The target was a head decoration protein from an unclassified member of the Caudoviricetes, the tailed bacteriophages; the chain used may be a single domain of it.

Target sequence: MATSYRQPVVLNTLSAAMGGNMSYESVLVTVTATMQDGSMLIAAGTEAAAADAATVTGIIDFPQFEVGDYQVGDVILVPVVIRDAVVNMGALHFSDAAYGTEALTALATAGVRLQSVTTSFTRN

Starting binder, a minibinder of 78 residues: DKAILKKYQRLAEEAAKEATPGSAPALNNFLFVLSVFKEAVETGKASADVTDQLRDVLRDAYNEFRQVLEEDRRRHHH

Here is the predicted structure of the unmutated complex.
């Protein structure tokens, strides 16, 4: 099995005493062809496009996600970071374009902080 | 913040000339953060909090590039 490397999405949660579980919710998402670990979401678990930047509500943190394991349109439950975490800027994605500062501003109101690291991790 | 942006844009031009294969991932990270910081400064659409964070992230990304570059140079200079 070939090893794949990905950038981590979440680098830290800001409430270590709570075990980090205050940062996450399980969200039902509809799988799209572009969805991946680090995909940003808007309400109702919809994958965010660049036009949705101001309304981003969370980020998929699901390192084992492979879109090829699903059919487009499948509804699955995934872990989503929604507040109070340090995220890796390089791991975040819109469906159609590079994200910018509007998405970061929306996430900041939820207590999401930023770093950018080059370290990747092994998934297999 | 415009002066800081110009400073790091000049540093990015110099970094592209100095980079080695071992430092390329750190350079690319720095250039990515620079592009986001540039948007924040030029458009004014980011909050002050986000812009302040990006400035700190940018500084840290450049410093990491410098550290990786210097370590790579030492390893290839027996």
């Amino acid at each position: 099995m070939a090893t794949s490397y990905r950038q981590p999405v979440v680098l830290n949660t800001l409430s270590a005493a709570m075990g980090g579980n205050m940062s996450y919710e399980s969200v039902l998402v509809t799988v799209t062809a572009t969805m991946q670990d680090g995909s940003m979401l808007i309400a109702a678990g919809t994958e965010a496009a660049a036009a949705d930047a101001a309304t981003v509500t969370g980020i998929i943190d699901f390192p084992q996600f492979e879109v090829g394991d699903y059919q487009v349109g499948d509804v699955i439950l995934v872990p989503v970071v929604i507040r109070d975490a340090v995220v890796n800027m390089g791991a975040l994605h819109f469906s159609d374009a590079a994200y910018g500062t509007e998405a970061l501003t929306a996430l900041a109101t939820a207590g999401v902080r930023l770093q950018s690291v080059t370290t990747s991790f092994t998934r297999n | 913040d415009k002066a800081i942006l110009k400073k790091y844009q000049r540093l990015a031009e110099e970094a592209a000339k100095e980079a080695t294969p071992g430092s390329a991932p750190a350079l690319n990270n720095f250039l990515f953060v620079l592009s986001v910081f540039k948007e924040a400064v030029e458009t004014g659409k980011a909050s002050a909090d986000v812009t302040d964070q990006l400035r700190d992230v940018l500084r840290d990304a450049y410093n990491e590039f410098r550290q990786v570059l210097e370590e790579d140079r030492r390893r290839h200079h027996h």

No binding was measured for anything described here: the structures and the effects of every change are computed predictions.

The first round made the replacement p.Ala46Gly, and the result was a better predicted binder than the starting design. Residue 46 lies in the loop between the binder's second and third helices. Alanine had rested its small methyl group against target Thr101. Glycine has no side chain to offer, but in the model its backbone formed a hydrogen bond to the same threonine. That exchange of a small surface contact for a polar one may account for the gain. The glycine version became the template.

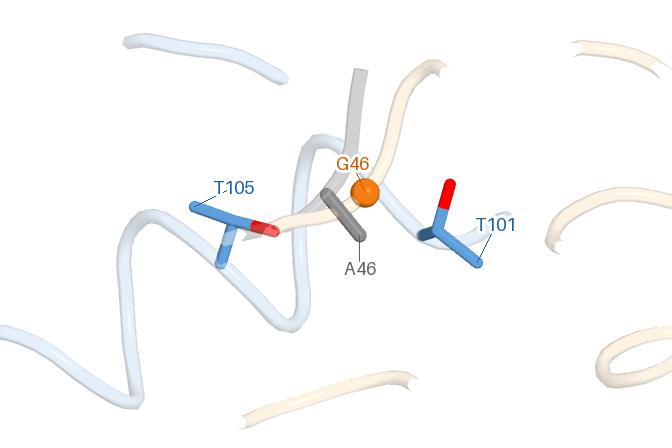
Close-up of p.Ala46Gly beside target Thr101 and Thr105, with the old side chain in gray, the new one in orange and the target's residues in blue. Only one of the repeated predictions is pictured each time, with dashes for its possible hydrogen bonds; the text counts only contacts that most of the models share.

Next came p.Pro25Trp, in the binder's second helix, and predicted binding was far weaker than the template's. Proline 25 had made only a glancing contact with target Thr118. With tryptophan there, the modelling no longer settled on a dependable way for the two proteins to dock, so no new contacts can be read. Tryptophan is much the bulkier residue, and a plausible inference is that this edge of the interface had no room for it. The template kept its proline.

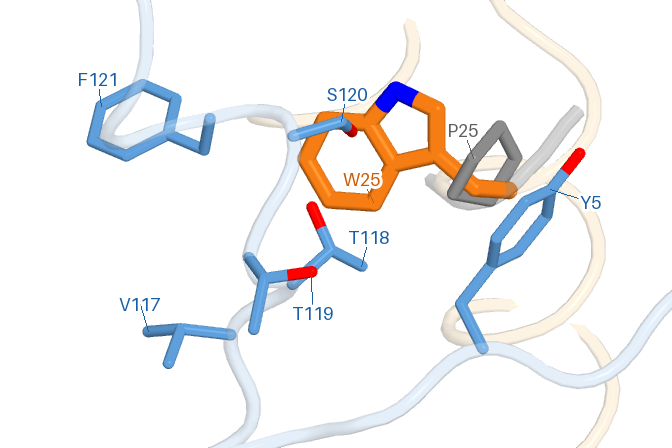
Close-up of p.Pro25Trp, laid onto the earlier design's pose, near target Thr118, Thr119 and Ser120.

The third round tested p.Gln53Ala in the third helix, and the change was predicted to be severely harmful. Glutamine 53 had lain against target Arg113 and Leu114, and its side chain had also held a hydrogen bond to the backbone of Leu114. Alanine is too short and too nonpolar to replace that bond, and no trustworthy bound arrangement was predicted. The likely reason is the loss of the polar side chain's grip on the target strand. Glutamine stayed in the template.

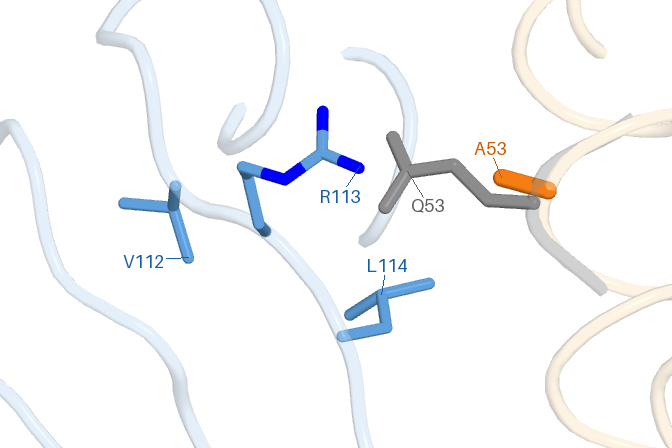
Close-up of p.Gln53Ala, laid onto the earlier design's pose, with target Val112, Arg113 and Leu114.

In the following round the replacement was p.Glu64His, late in the third helix, and it was predicted to be harmless, leaving binding about level with the template. In that template, glutamate 64 only grazed target Ser116, Val117 and Thr118. Histidine grazed Thr118 alone. With so little contact on either side of the change, there was probably little to lose. As it brought no gain, the histidine was not carried forward.

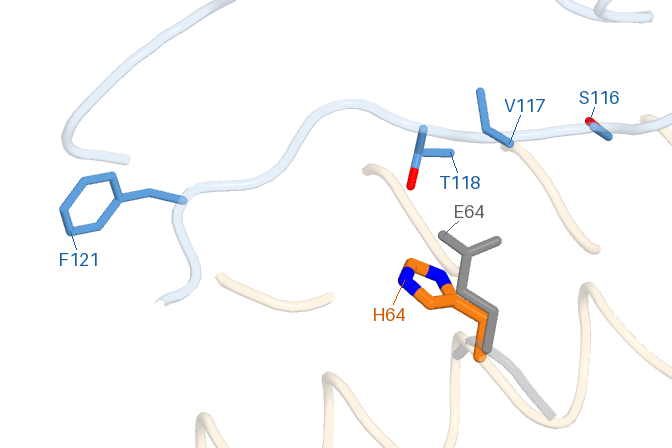
Close-up of p.Glu64His near target Ser116, Val117 and Thr118.

The round after that introduced p.Val36Phe in the second helix, and the modelled interface improved over the template. Valine 36 had touched only target Met89. Phenylalanine kept that contact and added Tyr99, Gly100, Thr101 and Leu104. Elsewhere, binder Asn29 gained a hydrogen bond to Thr118 and the backbone of Lys45 gained one to Thr105, while Phe32, Val33 and Val57 each gave up a contact. The larger aromatic side chain probably helped by covering more of a largely nonpolar patch. Phenylalanine 36 entered the template.

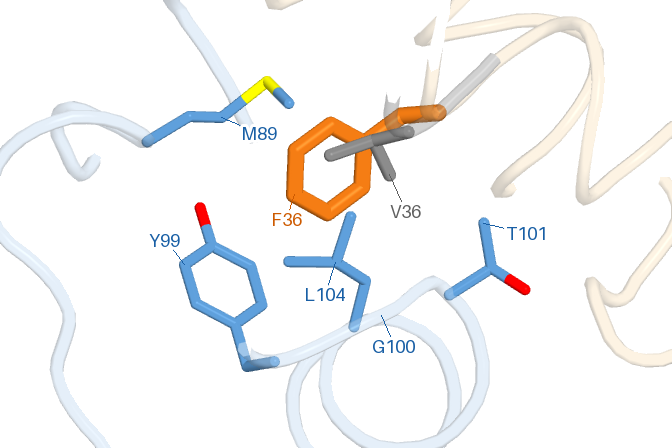
Close-up of p.Val36Phe among target Met89, Tyr99, Gly100, Thr101 and Leu104.

With p.Phe32Ile, one helical turn earlier, the design became a poorer predicted binder than the template. Phenylalanine 32 had lain against target Met89 and Gly90; isoleucine kept no lasting contact with the target. Binder Asn29 also lost its hydrogen bond to Thr118, and Phe36 lost its contact with Thr101. Two gains, a hydrogen bond from Glu39 to Thr101 and a contact between Val57 and Leu114, did not make up for this. The missing aromatic ring is the simplest explanation. The template kept phenylalanine 32.

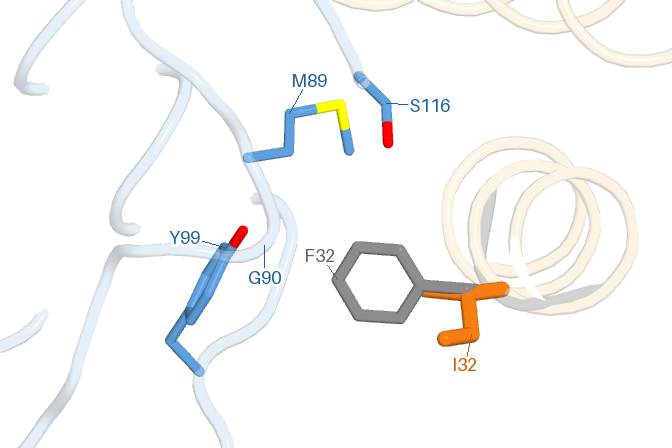
Close-up of p.Phe32Ile near target Met89, Gly90, Tyr99 and Ser116.

Attention then moved to the third helix with p.Val57Ile, and the modelled interaction got stronger than the template's. Valine 57 had been in contact with target Gln115. Isoleucine, larger by one carbon, rested instead against Leu114, a fully nonpolar neighbor. A better match between two greasy side chains may explain the improvement, although the change in contacts was small. Isoleucine 57 joined the template.

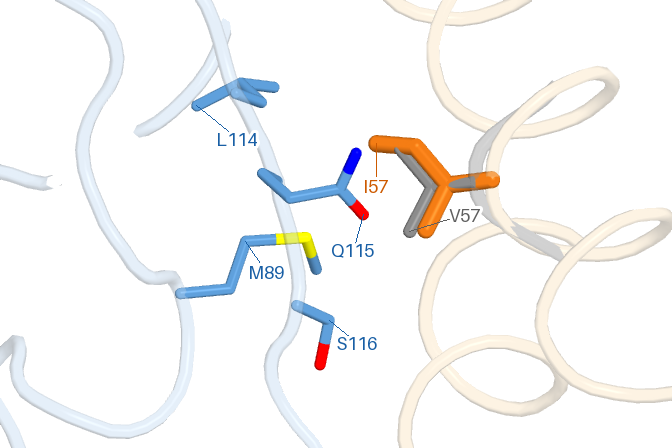
Close-up of p.Val57Ile with target Met89, Leu114, Gln115 and Ser116.

Position 53 was revisited with p.Gln53Glu, and predicted binding fell far below the template's. Glutamate is almost the same size as glutamine but carries a negative charge. Even with positively charged Arg113 of the target close by, the model gave no reliable docked arrangement, and the glutamine's contacts with Arg113 and Leu114 could not be recovered. Because size hardly changed, the charge itself was probably what this spot would not accept. The template still had glutamine.

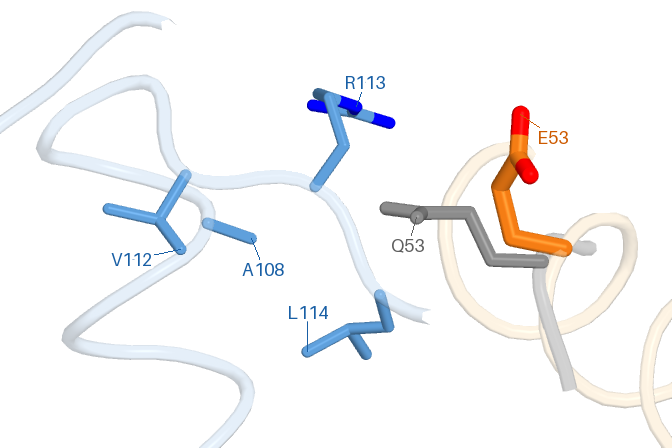
Close-up of p.Gln53Glu, laid onto the earlier design's pose, with target Ala108, Val112, Arg113 and Leu114.

Another round at the same site tried p.Gln53Tyr, and the modelled interface deteriorated badly relative to the template. This time the complex could be read. Tyrosine still lay against target Leu114, but it had lost the contact with Arg113 and the hydrogen bond to the backbone of Leu114. The disturbance spread: binder Asp49 lost its salt bridge with Arg113, and the backbone of Lys45 lost its hydrogen bond to Thr105. Tyrosine's bulk may have pushed these neighbors out of place. Across alanine, glutamate and tyrosine, none was seen to keep glutamine's hydrogen bond, and glutamine 53 remained.

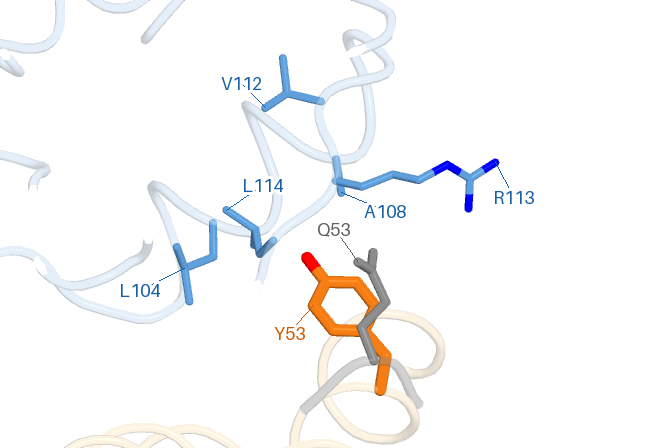
Close-up of p.Gln53Tyr with target Leu104, Ala108, Val112, Arg113 and Leu114.

The next round combined two replacements, p.Ser35Asp in the second helix and p.Gly46Ala in the loop, and together they gave a better predicted binder than the template. Residue 35 had no lasting contact with the target as serine and had none as aspartate. At position 46, glycine had by then only skimmed Thr101 and Thr105, whereas the restored alanine rested against Thr101. The backbone hydrogen bond from Lys45 to Thr105 was lost. The contacts do not show which replacement brought the gain, since the two were never separated. Both went into the template.

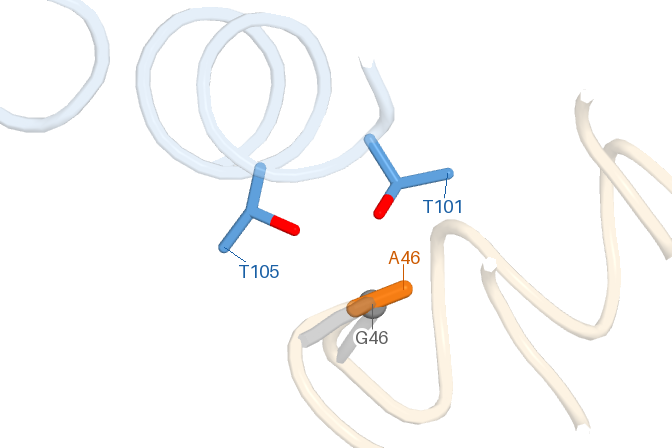
Close-up of p.Gly46Ala, one of this pair of replacements, near target Thr101 and Thr105.

A round at the second helix followed, with p.Asn29Leu, and it was predicted to be strongly harmful compared with the template. Asparagine 29 had hydrogen-bonded to target Ser116 and Thr118 while also lying against both. Leucine stayed in touch with the surface, meeting Val117 and Thr118, but it could form no side-chain hydrogen bonds, and binder Glu64 lost its own bond to Thr118. The loss of polar partners for a serine and a threonine is a reasonable explanation. Asparagine stayed.

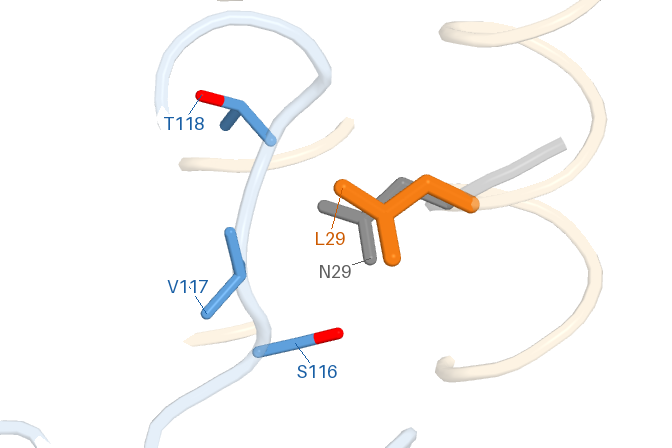
Close-up of p.Asn29Leu beside target Ser116, Val117 and Thr118.

The same position then received p.Asn29Phe, and predicted binding was again far weaker than with the template. Phenylalanine, like leucine, cannot replace asparagine's hydrogen bonds to Ser116 and Thr118, and it is larger as well. Here the prediction offered no bound arrangement firm enough to interpret. What the two failed replacements share is a nonpolar side chain where a polar one had served, which is the likeliest common cause. The template was unchanged.

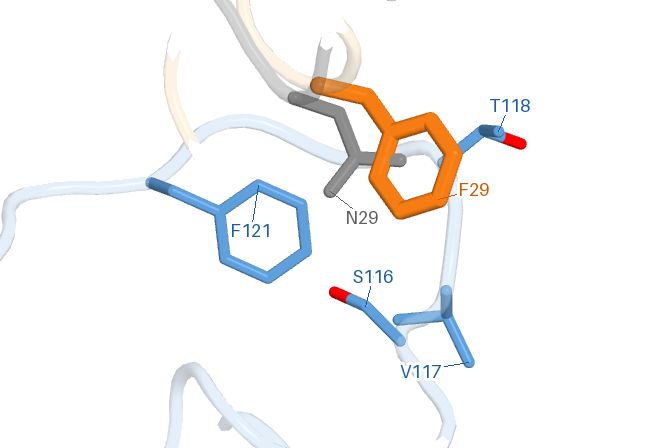
Close-up of p.Asn29Phe near target Ser116, Val117, Thr118 and Phe121.

Round thirteen returned to position 32 with p.Phe32Met, and the modelled interaction got weaker than the template's. Methionine is long, flexible and nonpolar, yet it touched only target Gly90, where phenylalanine had reached both Met89 and Gly90. Binder Asn29 also gave up its surface contact with Ser116. As with isoleucine, the contact with Met89 disappeared along with the aromatic ring, and that shared loss may explain both results. Phenylalanine 32 was retained.

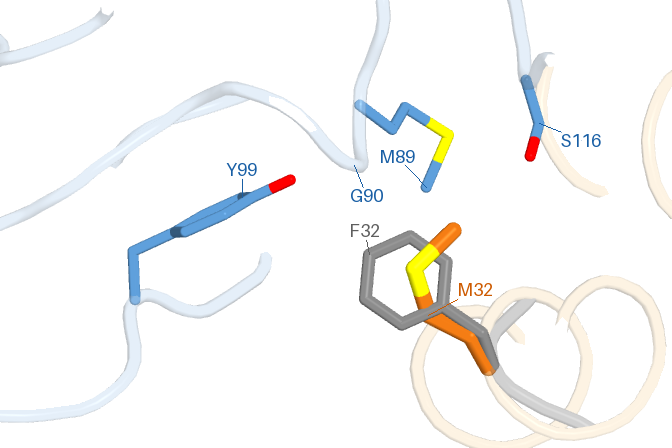
Close-up of p.Phe32Met near target Met89, Gly90, Tyr99 and Ser116.

The replacement p.Ala26Pro, near the start of the second helix, left predicted binding about where the template had it. Alanine 26 had just brushed target Thr118, and proline, with its larger ring, rested against it more fully. The extra contact brought no visible benefit, perhaps because it was a small addition at a threonine already engaged by Asn29. The template went on with alanine.

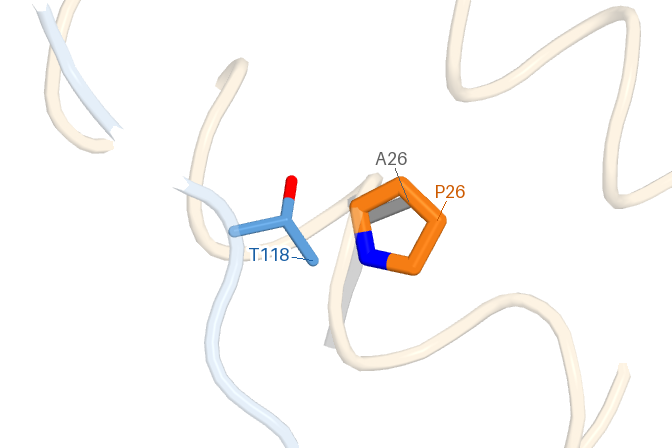
Close-up of p.Ala26Pro beside target Thr118.

Two neighboring replacements in the second helix, p.Glu39Thr and p.Ala40Ile, were made together in the next round, and the pair gave a far poorer predicted binder than the template. Glutamate 39 had touched Gly100 and Thr101 of the target and hydrogen-bonded to both the side chain and the backbone of Thr101. Alanine 40 had barely met Thr101. With both changed, the model held no dependable docked state. Threonine is shorter than glutamate and uncharged, so lost hydrogen bonds are a fair suspicion, but the bulkier isoleucine could equally be to blame. Neither was kept.

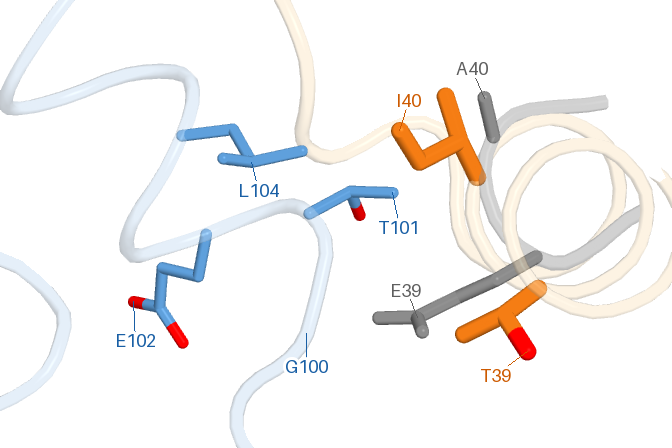
Close-up of p.Glu39Thr and p.Ala40Ile, laid onto the earlier design's pose, with target Gly100, Thr101, Glu102 and Leu104.

Position 26 came up again with p.Ala26Tyr, and this too was predicted to be neutral against the template. Tyrosine lay against target Thr118, a fuller contact than alanine's, while binder Glu64 lost its hydrogen bond to the same residue. The gain and the loss may have roughly cancelled. Proline and tyrosine thus both added contact here without improving the prediction, and alanine 26 stayed in the template.

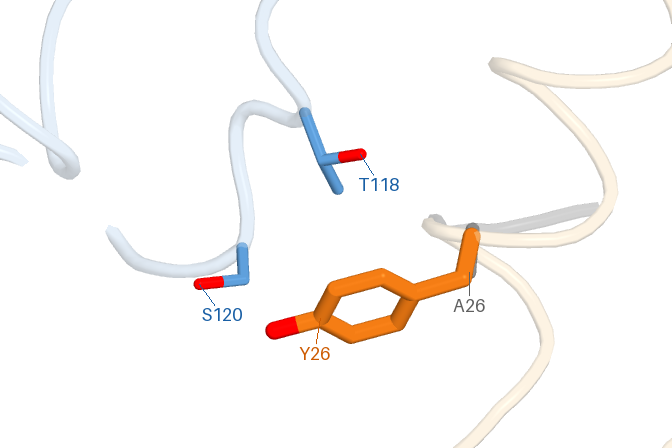
Close-up of p.Ala26Tyr near target Thr118 and Ser120.

In the third helix, p.Leu54Glu was tried next, and the modelled interface deteriorated severely compared with the template. Leucine 54 had rested on target Met89, one nonpolar side chain against another. Glutamate put a negative charge in that place, and no convincing bound arrangement emerged. A charged group gains little from a methionine and pays a cost for losing water, which probably explains the result. Leucine 54 was kept.

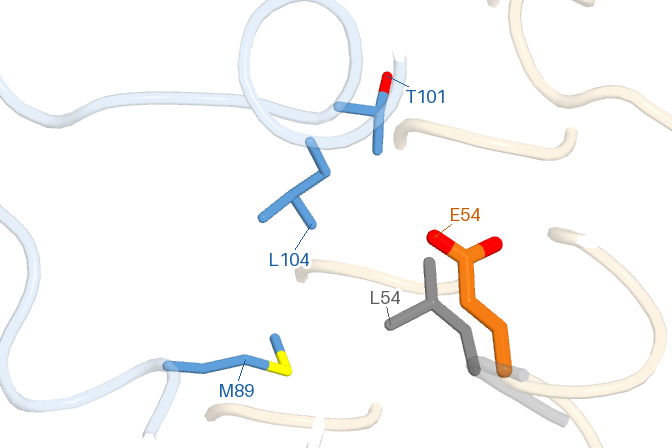
Close-up of p.Leu54Glu, laid onto the earlier design's pose, with target Met89, Thr101 and Leu104.

A further round changed position 39 alone, with p.Glu39Phe, and predicted binding dropped far below the template's. Phenylalanine has no polar group with which to replace glutamate's hydrogen bonds to the side chain and backbone of Thr101, and the modelling could not place the complex with any assurance. The loss of those bonds is the probable reason. This result showed that position 39 was sensitive by itself, though it did not settle how much p.Ala40Ile had mattered in the earlier pair. Glutamate remained.

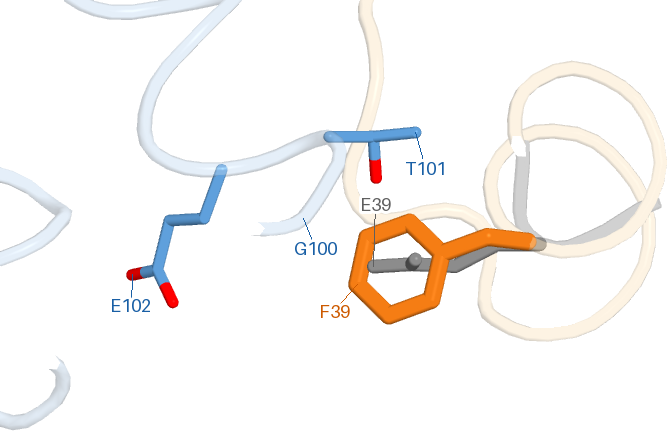
Close-up of p.Glu39Phe, laid onto the earlier design's pose, with target Gly100, Thr101 and Glu102.

The last round made p.Phe32Leu, and it was predicted to be much more harmful than the isoleucine or methionine tried there, falling far short of the template. Leucine only skimmed target Gly90 and Ser116 and, like those two, lost the contact with Met89. The absence of an aromatic ring fits all three results, but the contacts do not explain why leucine fared worst. Phenylalanine 32 stood.

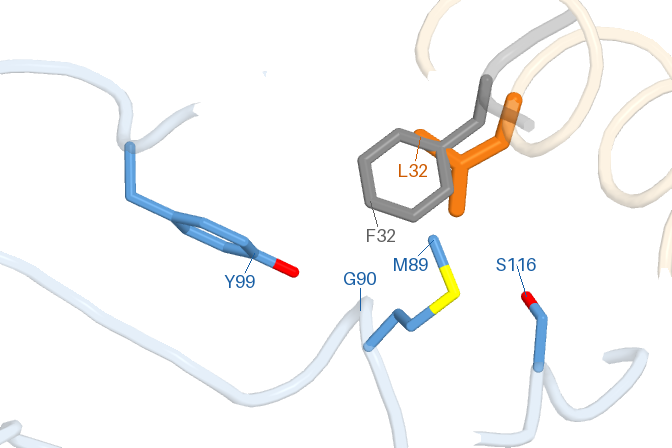
Close-up of p.Phe32Leu near target Met89, Gly90, Tyr99 and Ser116.

The best design was therefore the template formed when p.Ser35Asp and p.Gly46Ala were added to p.Val36Phe and p.Val57Ile. It differed from the starting binder at three positions, Asp35, Phe36 and Ile57, since residue 46 had returned to alanine. It was a far better predicted binder than the start, with a confidently modelled interface.

Final sequence: DKAILKKYQRLAEEAAKEATPGSAPALNNFLFVLDFFKEAVETGKASADVTDQLRDILRDAYNEFRQVLEEDRRRHHH

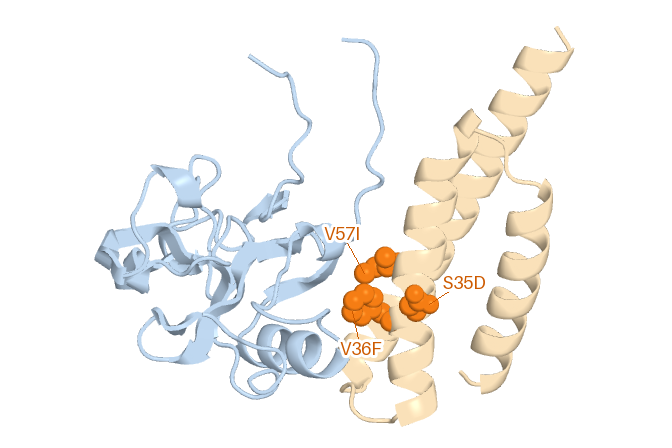
The whole final complex, with the target in pale blue, the binder in pale orange and the side chains that differ from the start as orange spheres.

Taken together, the predictions favor a binder that sets nonpolar side chains on the target's greasy patch and surrounds them with well-placed polar ones. Around Met89, Tyr99, Gly100 and Leu104, they favor phenylalanine at binder positions 32 and 36 and leucine at 54. Smaller or unbranched nonpolar residues were poor substitutes at 32, and a charge was very poorly tolerated at 54. At position 57, beside Leu114 and Gln115, isoleucine was preferred to valine.

The polar positions were just as demanding. Asparagine 29 suited Ser116 and Thr118, and nonpolar replacements there were strongly disfavored. Glutamate 39 suited Thr101, and phenylalanine could not stand in for it; threonine was tested only alongside a second change. Glutamine 53 suited the strand at Arg113 and Leu114, where a short, a charged and a bulky aromatic replacement all failed badly in prediction. Asp49, with its salt bridge to Arg113, and Val50, against Leu104 and Thr105, also belong to the modelled interface, but neither was varied.

The rim near Thr118 was more forgiving in places. Positions 26 and 64 accepted the changes tried without gain, while tryptophan at 25 was heavily penalized, so extra bulk there is a risk. Position 46 remains open: glycine was favored over alanine at first, yet alanine returned in a better design alongside Asp35, and the separate contributions are unknown. For this target, the predictions favor keeping the hydrogen-bonding residues intact and seeking gains by enlarging nonpolar side chains that already face nonpolar surface.